The starting design is a 66-residue minibinder with two helices joined by a loop, set against a largely helical site on a TetR family transcriptional regulator C-terminal domain-containing protein from Roseobacteraceae. All structures and binding outcomes here are computer predictions, not measurements.

Target: ALDRVVTLLVQDLRRAEIAFFPQLWARSLNDDAAVELMDKIHELERQVIAGLIGASRPDWPQEDCDSLALHVTAAIEGLTLFIGRNKKSHGIYAAPEQEIARVLKAVLETKCSPSQC

Starting design: MSDFDDDDDEELRAALRRVLRMVRAAQSLSRDFKARVKGDDPPLVESVEDFLDHLQDVEDFIERQL

The binder's first helix runs from Leu12, against the target's Ala1 and Arg4, to Phe33, against the target's Leu24, Ala33, Ala34 and Leu37. The binder's loop residues Asp40 and Asp41 form salt bridges with target Arg27, and its second helix lies across target Phe20. The starting design serves as the current lead until a variant improves on it.

In trial 1, the sequence containing L29A is predicted to bind the target more loosely. Binder Leu29, in the first helix, rests against target Lys40, whereas alanine only grazes target Leu37. The lost nonpolar packing probably explains the drop.

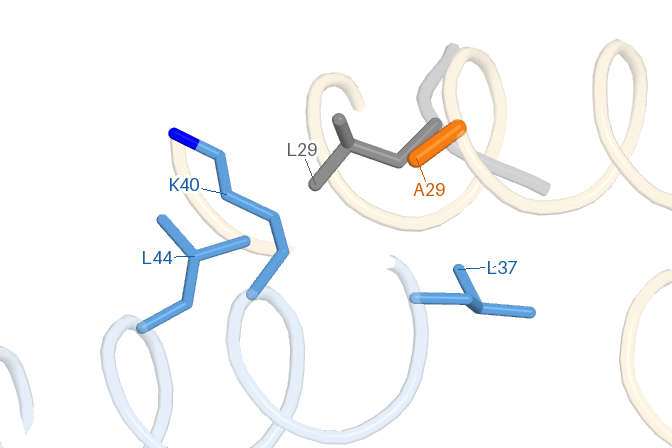
L29A beside target Leu37, Lys40 and Leu44, with the old side chain gray, the new one orange and target residues blue. Throughout, dashed lines are the polar contacts of just the one model drawn; some don't hold up in repeat predictions, and the text doesn't count them.

Trial 2 tests R18A, which leaves the binder predicted to stick much as before. Arg18, in the binder's first helix, lies against target Gly51 and Leu52, while alanine just brushes target Val48. The arginine's packing appears dispensable.

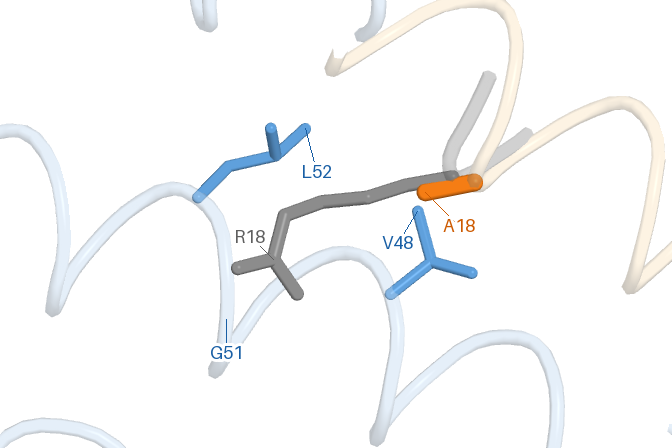
R18A with target Val48, Gly51 and Leu52.

Trial 3, S47D, is a predicted regression from the current lead. In the binder's second helix, Ser47 meets target Ala19 and Phe20, but aspartate keeps only Phe20. A charge is probably costly beside these nonpolar residues.

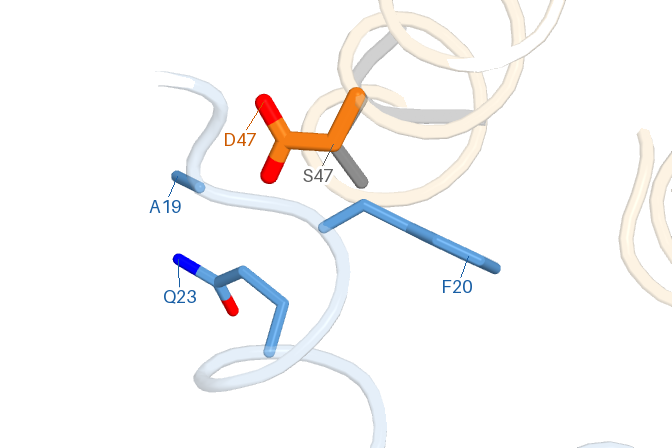
S47D with target Ala19, Phe20 and Gln23.

In trial 4, the sequence containing L29V and F51L is predicted to bind far more loosely. Binder Val29 retains target Lys40 and adds Leu37. In the second helix, replacing Phe51 with leucine gives up target Ala16 and Phe20, keeps Phe21 and Ile41, and picks up Leu24 and Leu37. The whole binder shifts. Losing aromatic packing is a plausible cause, though neither mutation is tested alone.

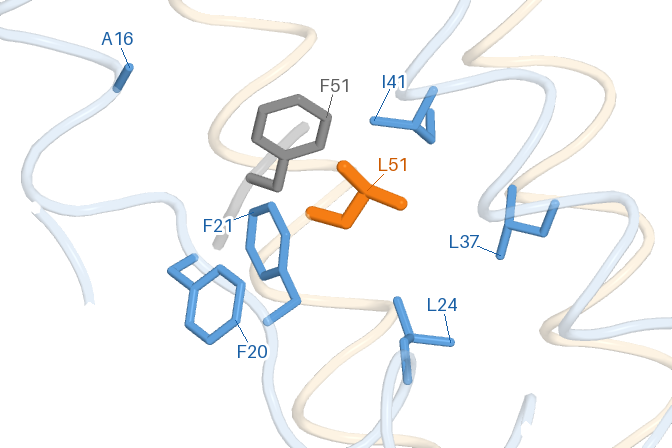
F51L with target Ala16, Phe20, Phe21, Leu24, Leu37 and Ile41.

Trial 5 combines S30V and S47A, which are predicted to make the binder stick more tightly. Like the serine before it, binder Val30 in the first helix lightly touches target Leu37 and Ile41, and it also grazes Phe20. Binder Ala47 keeps target Ala19 and trades Phe20 for Gln23. Removing hydroxyls from greasy surroundings may help, but the credit cannot be divided. Both mutations enter the current lead.

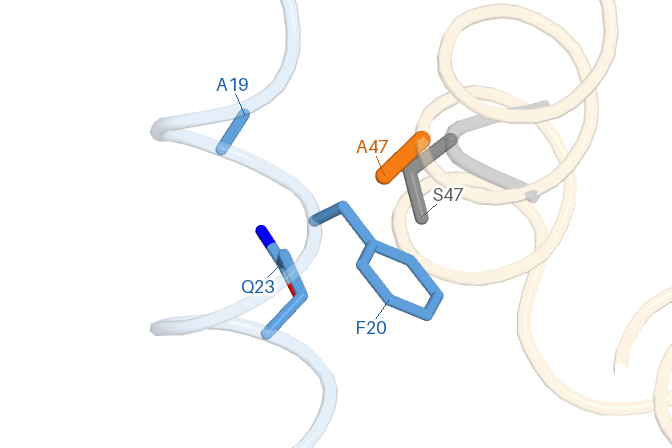
S47A with target Ala19, Phe20 and Gln23.

Trial 6, D40T with A47F, falls behind the current lead in predicted binding. Threonine forfeits the salt bridge from binder Asp40 to target Arg27. Binder Phe47 adds target Phe20 to alanine's contacts, while binder Leu44 loses target Gln23. The missing charge, the added bulk or both could be responsible.

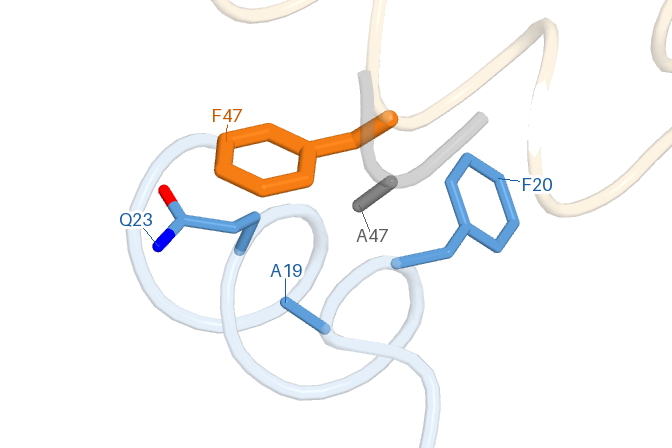
A47F with target Ala19, Phe20 and Gln23.

In trial 7, the sequence containing F33Q is predicted to bind far more loosely. Binder Phe33 normally nestles among target Leu24, Ala33, Ala34 and Leu37, and with glutamine no reliable bound arrangement emerges. A polar amide seems a poor substitute for the ring on this hydrophobic patch.

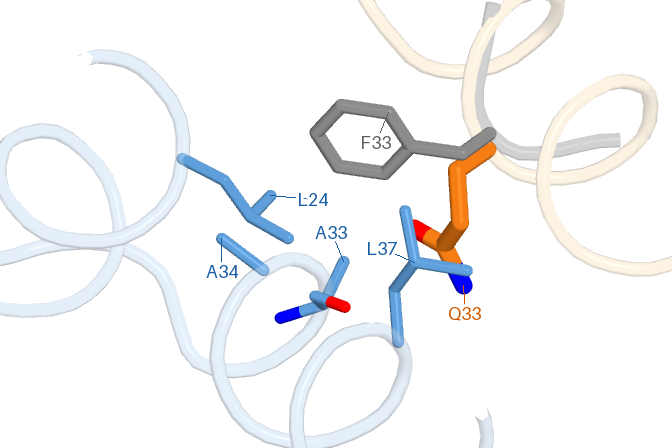
F33Q, laid onto the earlier design's pose, with target Leu24, Ala33, Ala34 and Leu37.

Trial 8 introduces V30W and D40Q, which are expected to make the binder stick far less tightly. The variant cannot be placed with confidence, so its contacts are unknown. Tryptophan may be too large where binder Val30 skims target Phe20, Leu37 and Ile41, and glutamine lacks the charge that pairs binder Asp40 with target Arg27.

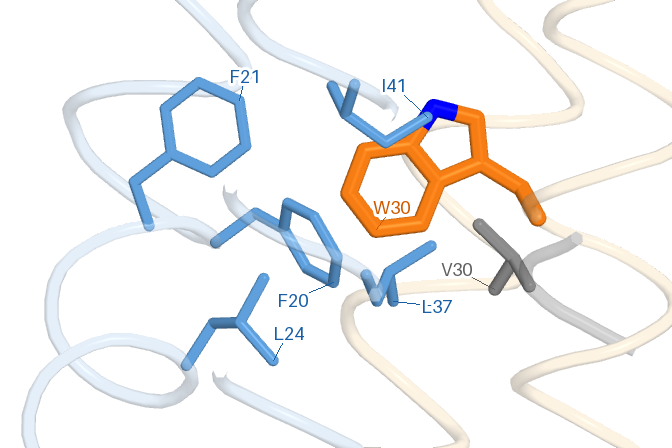
V30W with target Phe20, Phe21, Leu24, Leu37 and Ile41.

Trial 9, A47Y with F51L, is a large predicted regression from the current lead. No dependable pose is found. Tyrosine might crowd target Ala19 and Gln23, while leucine removes the binder ring that meets target Phe20 and Phe21. Their separate effects are unresolved.

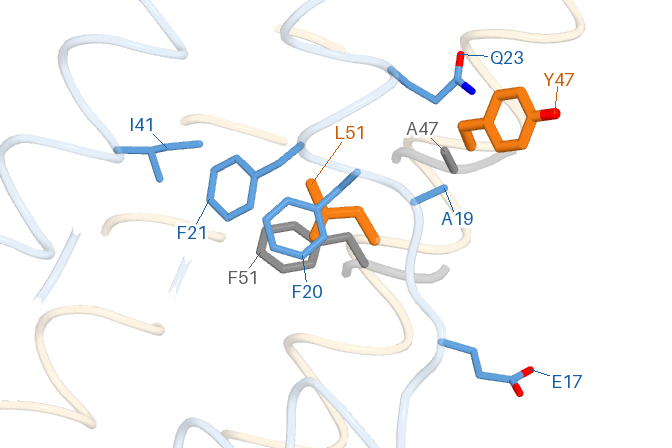
F51L and A47Y with target Glu17, Ala19, Phe20, Phe21, Gln23 and Ile41.

In trial 10, the sequence containing E11R and F33M is predicted to bind about as tightly as the current lead. In the binder's first helix, Glu11 only grazes target Ala1, whereas arginine contacts target Ala55 and Pro58 and hydrogen-bonds to the Ala55 backbone. Binder Met33 keeps phenylalanine's partners except target Leu24. Methionine may be hydrophobic enough for this patch, or the arginine may offset a loss. Neither mutation is kept.

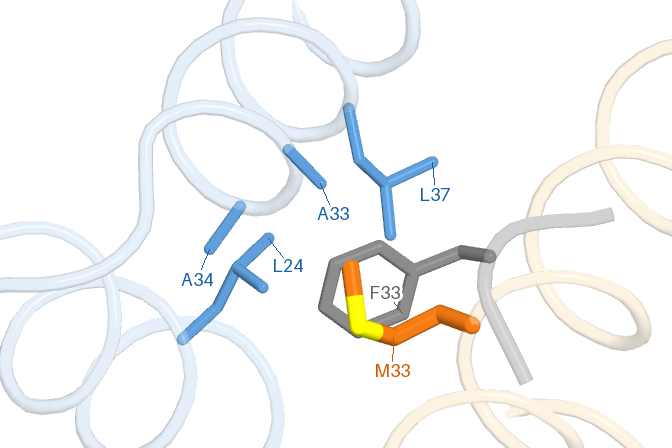
F33M with target Leu24, Ala33, Ala34 and Leu37.

Trial 11 pairs L12E with F51I, which are predicted to make the binder stick far less tightly. Binder Glu12 touches target Ala1 in place of Arg4, forming no salt bridge. Binder Ile51 holds target Phe20 but loses Phe21, and contacts along the first helix rearrange. Either the new charge or the missing ring could contribute.

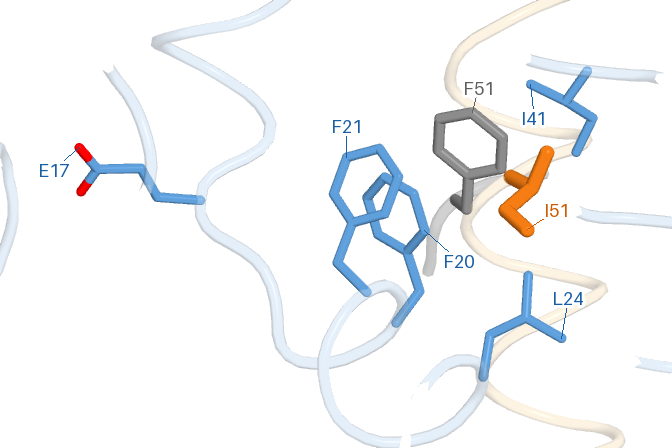
F51I with target Glu17, Phe20, Phe21, Leu24 and Ile41.

Trial 12, P43Q, is predicted to be roughly level with the current lead. Early in the binder's second helix, glutamine settles against target Gln23, which proline scarcely reaches. This added contact apparently contributes little, and Pro43 stays.

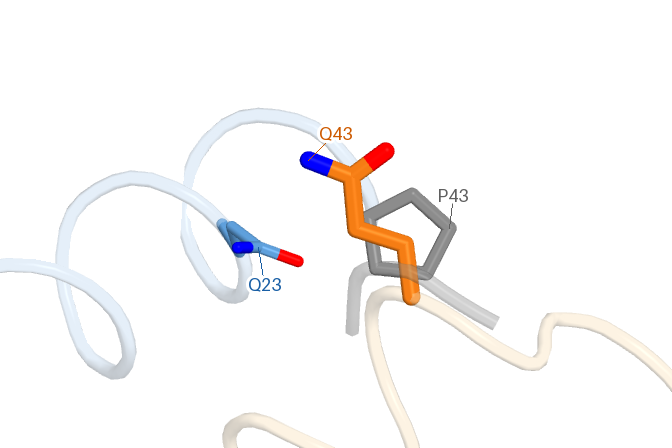
P43Q with target Gln23.

In trial 13, the sequence containing A26I is predicted to bind more tightly. In the binder's first helix, Ala26 only brushes target Leu44, whereas isoleucine packs against target Ile41. The larger nonpolar side chain probably fills spare room. Farther off, binder Leu12 gains target Ala1 and binder Ile62 gains target Leu8. A26I joins the current lead.

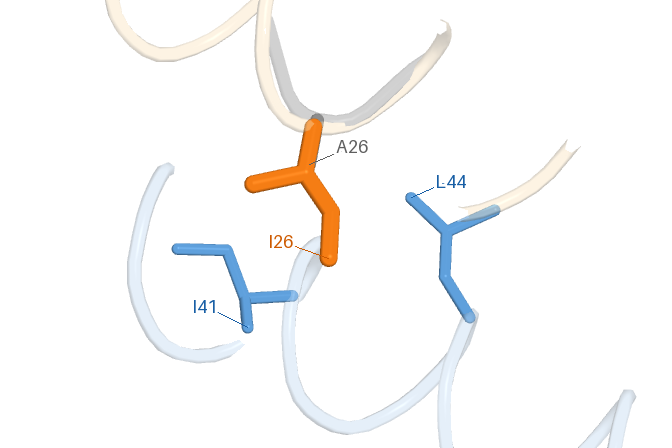
A26I with target Ile41 and Leu44.

Trial 14 tests D8E, which leaves the binder predicted to stick about as before. Neither acid makes lasting contact with the target from this spot in the first helix. Elsewhere, binder His54 moves its hydrogen bond to the backbone of target Asp12 and leaves target Arg15. The mutation is not retained.

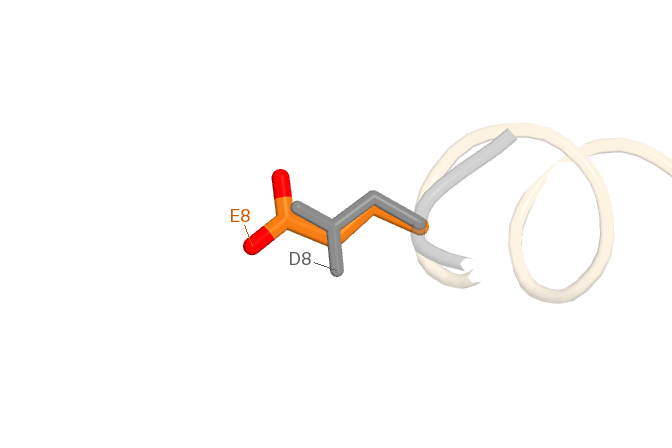
D8E, with no target residue near enough to draw.

Trial 15, F33Q with R36M, falls far behind the current lead in predicted binding. Binder Gln33 retains only target Leu37. Binder Met36 packs against target Ala33, where arginine merely skirts Ala33 and Glu36. Since F33Q alone is very damaging in trial 7, it is the likely cause, and methionine does not rescue it.

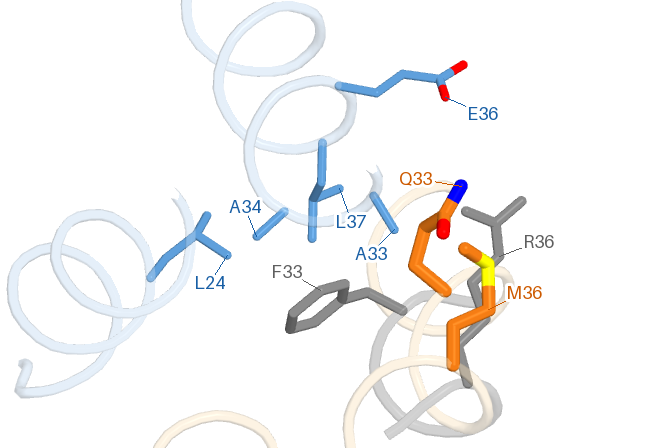
F33Q and R36M with target Leu24, Ala33, Ala34, Glu36 and Leu37.

In trial 16, the sequence containing H54G is predicted to bind more loosely. His54, in the binder's second helix, hydrogen-bonds to target Asp12 and leans on Arg15, both of which glycine hardly reaches. Glycine also tends to destabilize helices, so the cost may go beyond lost contacts.

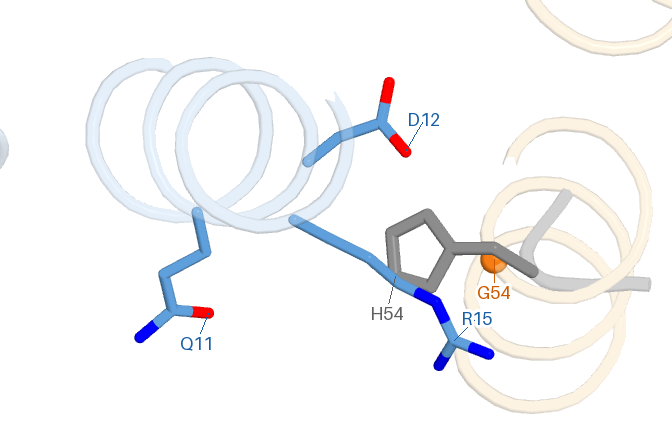
H54G with target Gln11, Asp12 and Arg15.

Trial 17 tests V58I, which leaves predicted binding essentially unchanged. In the binder's second helix, Val58 grazes target Asp12, while isoleucine packs against Asp12 and Leu13. However, binder His54 loses its hydrogen bond and binder Phe61 leaves target Leu8. Gains and losses may cancel, and Val58 stays.

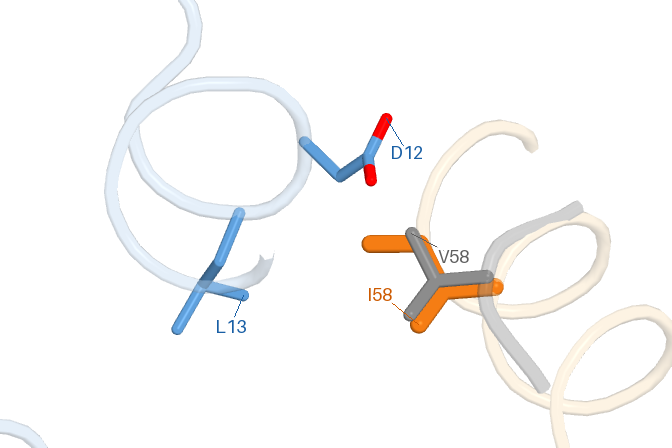
V58I with target Asp12 and Leu13.

The best design overall comes from trial 13 and carries A26I, S30V and S47A. It is predicted to bind more tightly than the start, with a confidently modelled interface.

Final design: MSDFDDDDDEELRAALRRVLRMVRAIQSLVRDFKARVKGDDPPLVEAVEDFLDHLQDVEDFIERQL

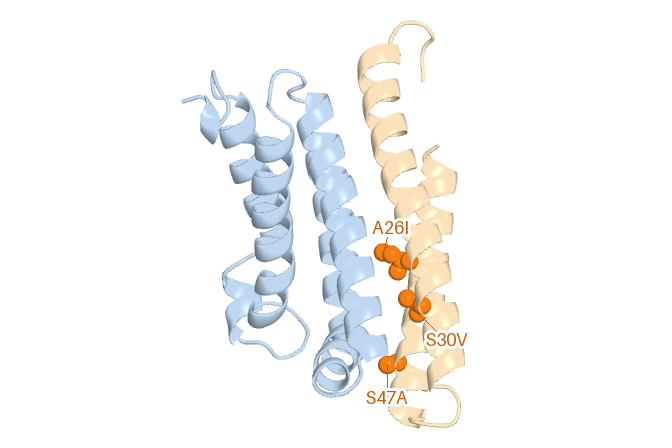
The final complex, with the target pale blue, the binder pale orange and side chains that differ from the start as orange spheres.

Against this target, the predictions favor well-fitted nonpolar side chains along the binder's first helix: isoleucine at 26 against target Ile41, leucine at 29 against target Lys40, and phenylalanine, or possibly methionine, at 33 on the patch around target Leu37. Valine at 30 and alanine at 47 are favored as a pair. In the second helix, the predictions support histidine at 54 beside target Asp12 and Arg15. They also favor keeping binder Phe51 against target Phe20 and Phe21, and binder Asp40 paired with target Arg27, although both are only changed alongside other mutations.

The clearest things to avoid are glutamine at binder position 33, aspartate at 47, alanine at 29 and glycine at 54. Large aromatics at 30 or 47 and glutamate at 12 are suspect, but appear only in combinations. The substitutions tried at binder positions 8, 18, 43 and 58 make little predicted difference, so an added contact does not by itself promise a better design.